# Design review: a minibinder against a Pasteurellaceae SinR family protein

The starting design is a 75-residue minibinder that lays its third strand alongside a strand of the target, a SinR family protein from Pasteurellaceae (possibly a single domain of it). All structures and outcomes here are computed, not measured.

Target sequence: MSKKFIVFVDEEFTKEERNAITTHFKNRYAYWHWIGNVWLLTTSREDDTTNSIRNEMMSLVNRGSIVVLDVSQSSGWSAFGSKKKFEWLHNNWSKKPESFPELDDSPQF

Starting design: GIKVELNMKVYFDKKTKRWYADIAISVTEGDEGPGDAYSISAKTEANLKKKVARFFKKNPKAAALFVPWLARQNQ

Folding the sequences together gives this model.
Amino acid sequence: MSKKFIVFVDEEFTKEERNAITTHFKNRYAYWHWIGNVWLLTTSREDDTTNSIRNEMMSLVNRGSIVVLDVSQSSGWSAFGSKKKFEWLHNNWSKKPESFPELDDSPQF
Amino acid sequence: GIKVELNMKVYFDKKTKRWYADIAISVTEGDEGPGDAYSISAKTEANLKKKVARFFKKNPKAAALFVPWLARQNQ
Repeated sequence: MSKKFIVFVDEEFTKEERNAITTHFKNRYAYWHWIGNVWLLTTSREDDTTNSIRNEMMSLVNRGSIVVLDVSQSSGWSAFGSKKKFEWLHNNWSKKPESFPELDDSPQF
Repeated sequence: GIKVELNMKVYFDKKTKRWYADIAISVTEGDEGPGDAYSISAKTEANLKKKVARFFKKNPKAAALFVPWLARQNQ
């Protein structure tokens, strides 16, 4: 069963700290990181929990605020921005987004 | 610019008694971007190798990264 997590860090995390987090996540999870302090993760591993992910992050950085949310039961998503950034969400987060407004002349995401 | 990287780990899990190949492919632009993760399993290592070959046949971008990855593992 696929699990979904959102990870937040505070703005005091440095670029180097955020890059260390990304490097860890890219070797272990399907991930999305287009917002600087935010990662979206999916995993099928039963042992991946909010606590285990927080603990992995604490072993990489030893300061600041970290929040991990389990959103596996969420039914949808909405987004606005560059089309290339949201292709991953279509493929990994849900089969279809919930409805969201689009304009005829809007940039495609 | 854009970096595409592949990492793979092959192992036997004693609890499930299956061989696994965990494949991670990242597509980054600067420090940002996404990645995908796949887990392939089989009861024997030989069958796992067949399944991994099929995965790369269906994913030619991943296949192009696999040979350089193998070269790095043999150093």

Binder Gly33 and Gly35 form backbone hydrogen bonds with target His33 and Tyr31, respectively. Between them, binder Pro34 rests against target Trp34 and Trp88. Salt bridges surround this pairing, joining binder Glu5, Asp22, Glu29 and Asp31 to target Lys26, Arg45, Lys84 and Lys15, in that order.

## 1. Asp36Leu

The way I see it, Asp36Leu, in the third strand, is a non-event for predicted binding. The aspartate's hydrogen bonds to target Trp88 and Asn92 give way to nonpolar contact with target Phe109. Binder Ile25 also reaches that ring, while binder Asp22 loses its salt bridge. The exchanges seem to cancel, and the starting design stays.

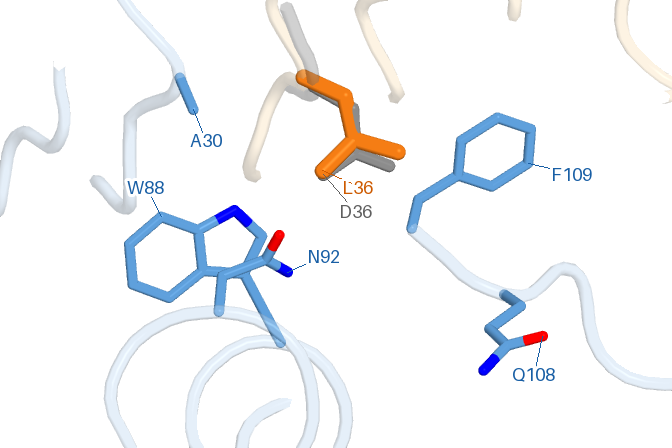
Asp36Leu near target Trp88, Asn92 and Phe109, with the old side chain gray, the new one orange and target residues blue. Only one of the repeated predictions is pictured each time, with dashes for its possible hydrogen bonds; the text counts only contacts that most of the models share.

## 2. Asn7Leu, Glu32Arg and Ala37Val

As far as predicted binding goes, Asn7Leu, Glu32Arg and Ala37Val are jointly neutral. In the first strand, binder Leu7 meets target Lys26. In the third, binder Arg32 adds contact with target His33 and a hydrogen bond to target Trp34's backbone, but sits near the like-charged target Arg18. Binder Val37 keeps target Tyr29 but loses Ala30, and binder Asp31 lets go of target Lys15 and Asn19. The individual effects cannot be separated, and none of these edits is kept.

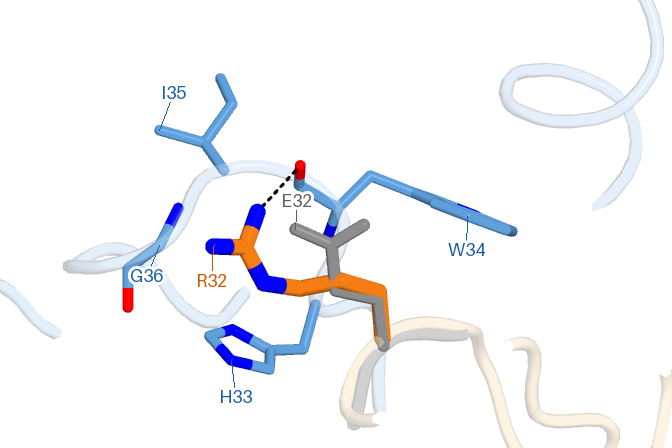
Glu32Arg beside target His33, Trp34, Ile35 and Gly36.

## 3. Gly33Asn

With Gly33Asn, the binder likely ranks below the best design so far in predicted binding. The glycine pairs with target His33 through its backbone, whereas the variant cannot be placed reliably. I infer that the paired strands leave little room for a side chain here.

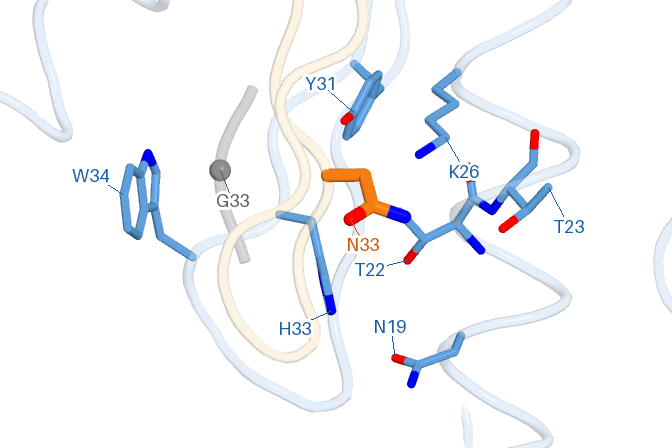
Gly33Asn laid onto the earlier design's pose, near target Lys26, Tyr31 and His33.

## 4. Ala37Phe

I read Ala37Phe as a gain for predicted binding. At this end of the third strand, alanine touches target Tyr29 and Ala30, while phenylalanine spreads across target Asn27, Arg28 and Tyr29. The broad ring probably covers enough surface to outweigh losing binder Asp22's salt bridge and binder Asp36's hydrogen bond to target Trp88. This becomes the best design so far.

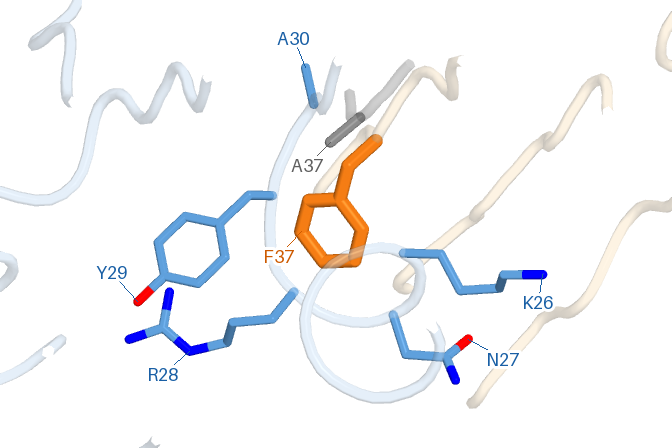
Ala37Phe beside target Asn27, Arg28, Tyr29 and Ala30.

## 5. Glu29Asp

For modelled binding, Glu29Asp, in the second strand, is neutral. The shorter acid still touches target Trp34 but loses the salt bridge to target Lys84, and the binder shifts. That bridge appears dispensable. The edit is not carried forward.

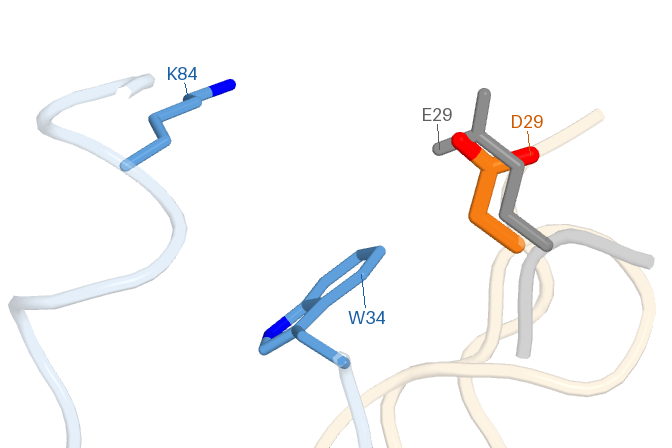
Glu29Asp with target Trp34 and Lys84.

## 6. Phe37Pro

With Phe37Pro, predicted binding falls far below that of the best design so far. The ring that covers target Asn27, Arg28 and Tyr29 is gone, and no dependable pose emerges. Since alanine is workable here, lost bulk is unlikely to be the whole cause. Proline lacks a backbone NH and may distort the strand.

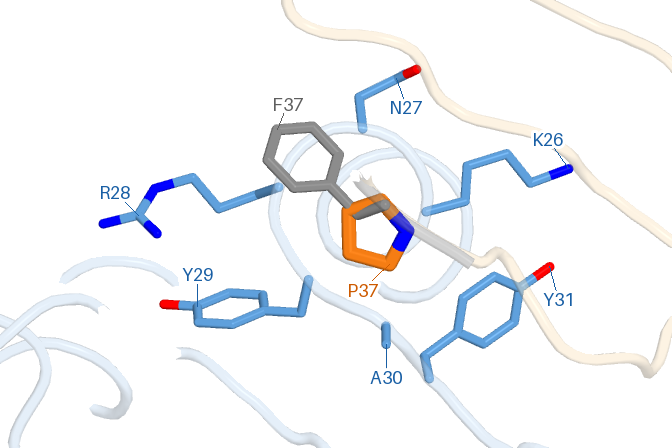
Phe37Pro laid onto the earlier design's pose, near target Asn27, Arg28 and Tyr29.

## 7. Asp31Thr, Gly33Phe and Phe37Asp

To my eye, Asp31Thr, Gly33Phe and Phe37Asp together are a large loss for predicted binding. The binder's placement becomes uncertain. The edits remove the loop charge that pairs with target Lys15, add bulk opposite target His33 and replace the ring against target Tyr29 with an acid. Gly33Asn makes binder position 33 a suspect, but any of the three could contribute.

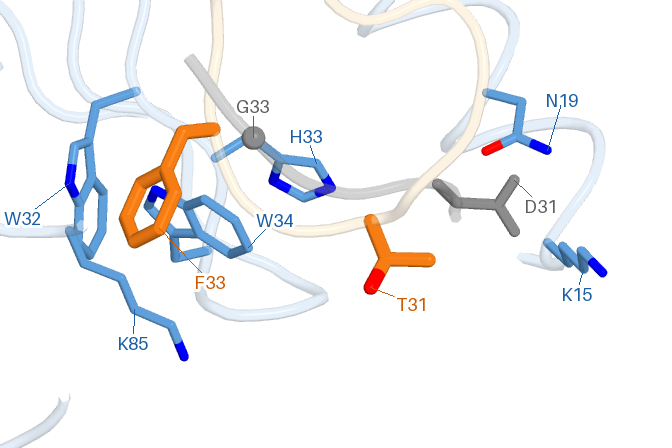
Gly33Phe and Asp31Thr laid onto the earlier design's pose, near target Lys15, Asn19, His33 and Trp34.

## 8. Glu32Phe, Asp36Leu and Ala62Met

As far as predicted binding goes, Glu32Phe, Asp36Leu and Ala62Met are beneficial as a set. Binder Phe32 lies across target His33, Trp34 and Gly36, where glutamate touches only Trp34. Binder Leu36 trades a hydrogen bond to target Asn92 for contact with Phe109. Binder position 62, in the second helix, makes no consistent contact before or after.

The pose also moves: binder Glu5, Asn7 and Ser26 engage target Lys26, Asn27 and Tyr31, respectively, while binder Glu29 leaves target Trp34. Wider nonpolar coverage is a plausible explanation, but no single edit can take the credit. All three are carried forward.

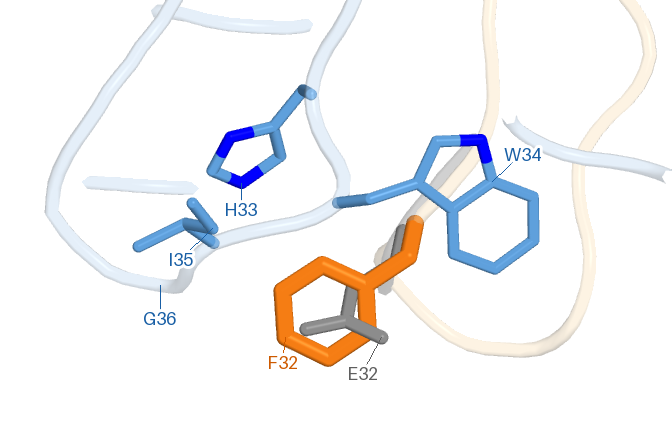
Glu32Phe beside target His33, Trp34, Ile35 and Gly36.

## 9. Pro34Met

With Pro34Met, the binder likely ranks above the best design so far in predicted binding. From the middle of the third strand, methionine keeps proline's contacts with target Trp34 and Trp88 and adds Trp32, Lys85 and Phe109. A long, flexible, nonpolar side chain seems to fill this aromatic pocket better.

Elsewhere, binder Leu65 reaches target Pro107, and binder Glu29 returns to target Trp34 while losing its salt bridge. Met34 is kept.

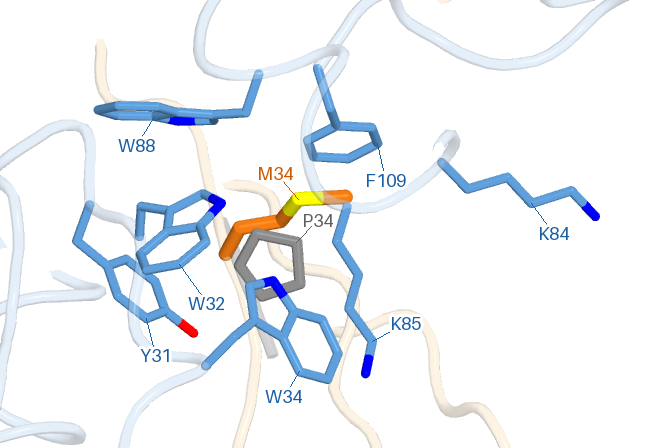
Pro34Met among target Trp32, Trp34, Lys85, Trp88 and Phe109.

## 10. Leu36Phe

The way I see it, Leu36Phe is a loss for predicted binding. The ring meets target Trp88, Asn92 and Pro101 instead of Phe109, which binder Ile25 also loses. New contacts, including binder Met62 with target Phe100, evidently do not compensate. Aspartate and leucine perform alike here, so the ring's bulk may be what unsettles the neighboring packing. Leu36 stays.

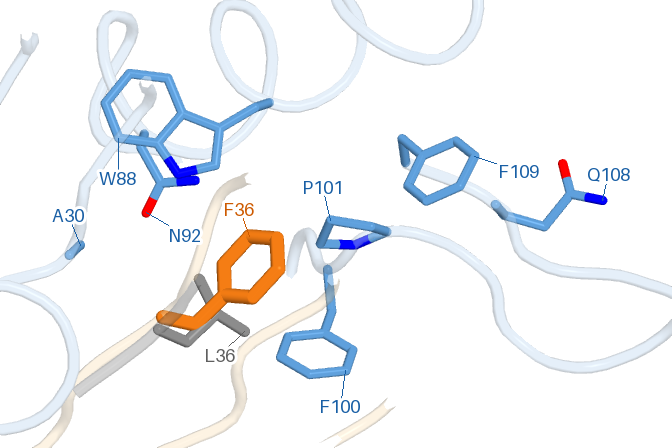
Leu36Phe near target Trp88, Asn92, Pro101 and Phe109.

## 11. Glu29Asp

For modelled binding, Glu29Asp is neutral in this background too. Both acids touch target Trp34, and this time there is no salt bridge to lose. Side-chain length seems to matter little, and Glu29 stays.

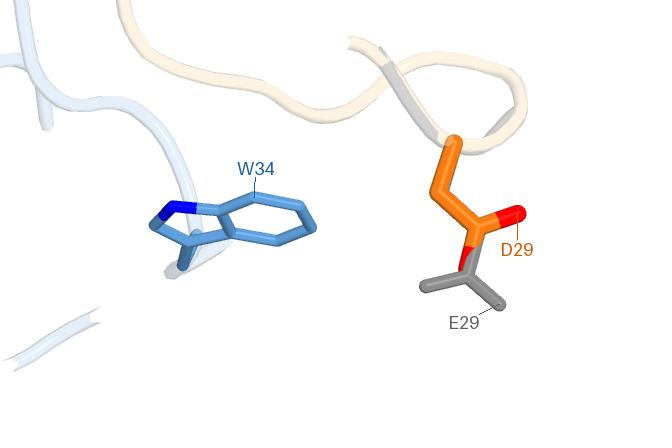
Glu29Asp beside target Trp34.

## 12. Thr28Ser

With Thr28Ser, predicted binding is about level with the best design so far. This second-strand threonine only grazes target Lys26 and Tyr31, and serine makes no lasting contact. The missing methyl group probably contributes little. The edit is not kept.

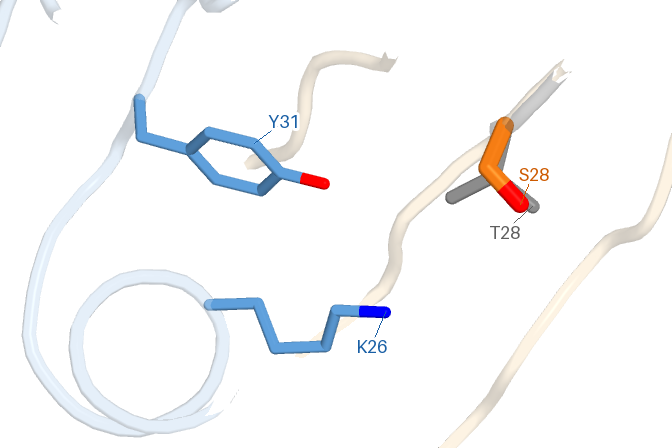
Thr28Ser near target Lys26 and Tyr31.

## 13. Thr16Ser

I read Thr16Ser as a non-event for predicted binding. Neither side chain engages the target consistently from this binder loop, which likely explains the result. Thr16 stays.

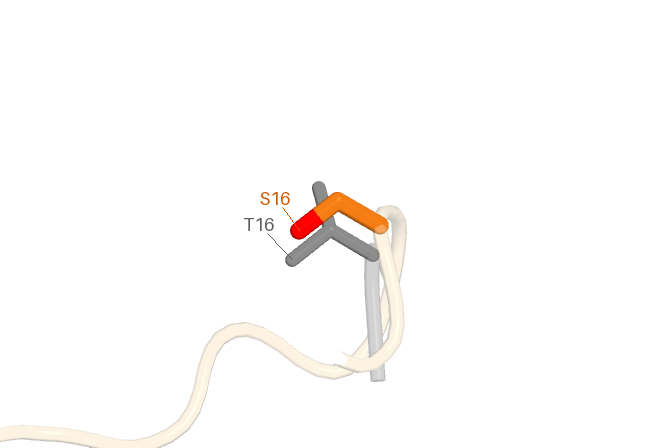
Thr16Ser, with no target residue close enough to be drawn.

## 14. Gly35Leu

As far as predicted binding goes, Gly35Leu is strongly detrimental. Leucine keeps the glycine's backbone hydrogen bonds to target Tyr31 and Trp88 and adds side-chain contact with target Ala30 and Tyr31. But the binder shifts, and its Glu5, Asn7 and Ser26 lose their partners, while its Leu36 and Tyr38 reach target Trp88 and Asn91, respectively. The side chain apparently fits only by displacing the binder, so Gly35 stays.

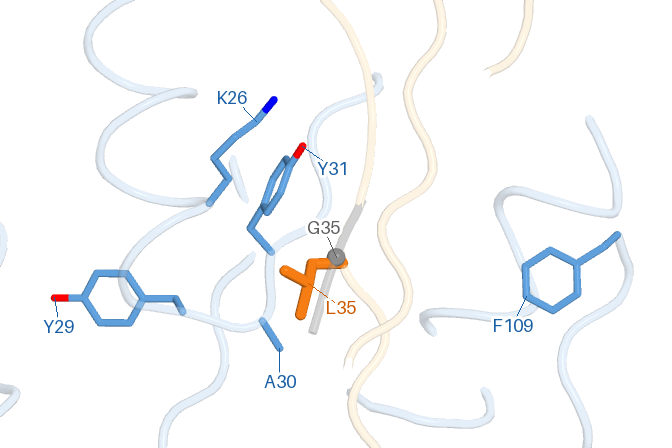
Gly35Leu beside target Ala30 and Tyr31.

## 15. Gly33Tyr

With Gly33Tyr, the binder ranks far below the best design so far in predicted binding. In place of glycine's backbone pairing with target His33, there is no trustworthy pose. As with asparagine, crowding is the likely cause, and a larger ring would plausibly aggravate it.

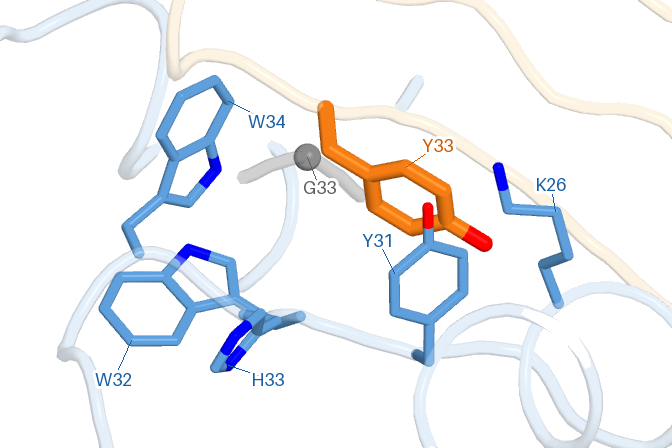
Gly33Tyr laid onto the earlier design's pose, near target Tyr31, Trp32, His33 and Trp34.

## 16. Gly35Trp

To my eye, Gly35Trp is a large loss for predicted binding. Glycine holds target Tyr31 and Trp88 through its backbone, but the tryptophan variant finds no convincing placement. Together with the leucine result, this suggests that the close approach of the strands excludes bulky side chains.

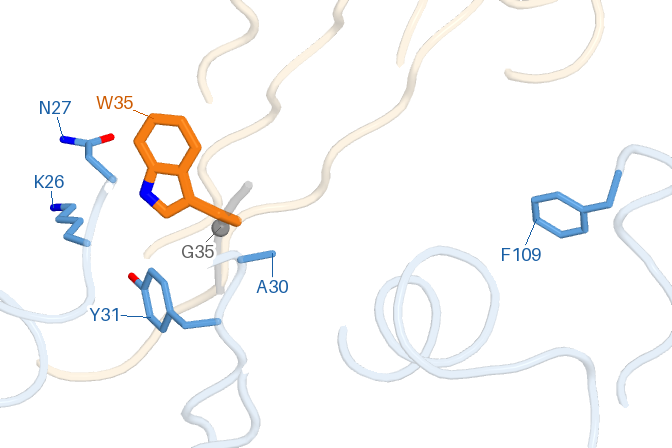
Gly35Trp near target Lys26, Ala30, Tyr31 and Phe109.

## What this target wants from a binder

The best design overall is design 9, carrying Glu32Phe, Pro34Met, Asp36Leu, Ala37Phe and Ala62Met. Its predicted binding is far better than the starting design's, and its interface is modelled with confidence.

Final design: GIKVELNMKVYFDKKTKRWYADIAISVTEGDFGMGLFYSISAKTEANLKKKVARFFKKNPKMAALFVPWLARQNQ

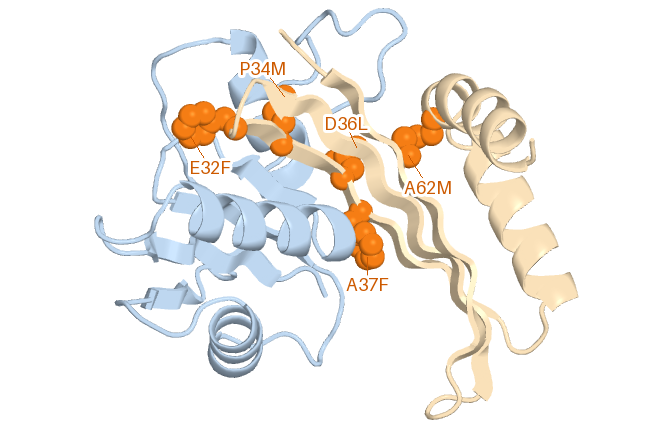
The whole final complex, with the target pale blue, the binder pale orange and side chains that differ from the start as orange spheres.

The predictions favor a binder strand that pairs closely with target Tyr31 and His33, with glycine at binder positions 33 and 35 and nonpolar side chains around them. The clearest gains come from methionine at 34, in the target's tryptophan-rich pocket, and phenylalanine at 37, over target Asn27 to Tyr29. Phenylalanine at 32 and leucine at 36 are favored only as part of a set with Met62.

In the final model, binder Ile25, Val27, Lys61, Met62 and Leu65 cover the target's tail between Asp104 and Phe109, while binder Glu5, Asn7 and Asp31 supply polar contacts. Their separate contributions are untested. Conservative edits at binder positions 16, 28 and 29 matter little.

The predictions argue against replacing either glycine with a larger residue, against proline at 37 and against enlarging Leu36 to phenylalanine. Added bulk appears to pay only where it leaves the strand pairing and neighboring contacts well seated.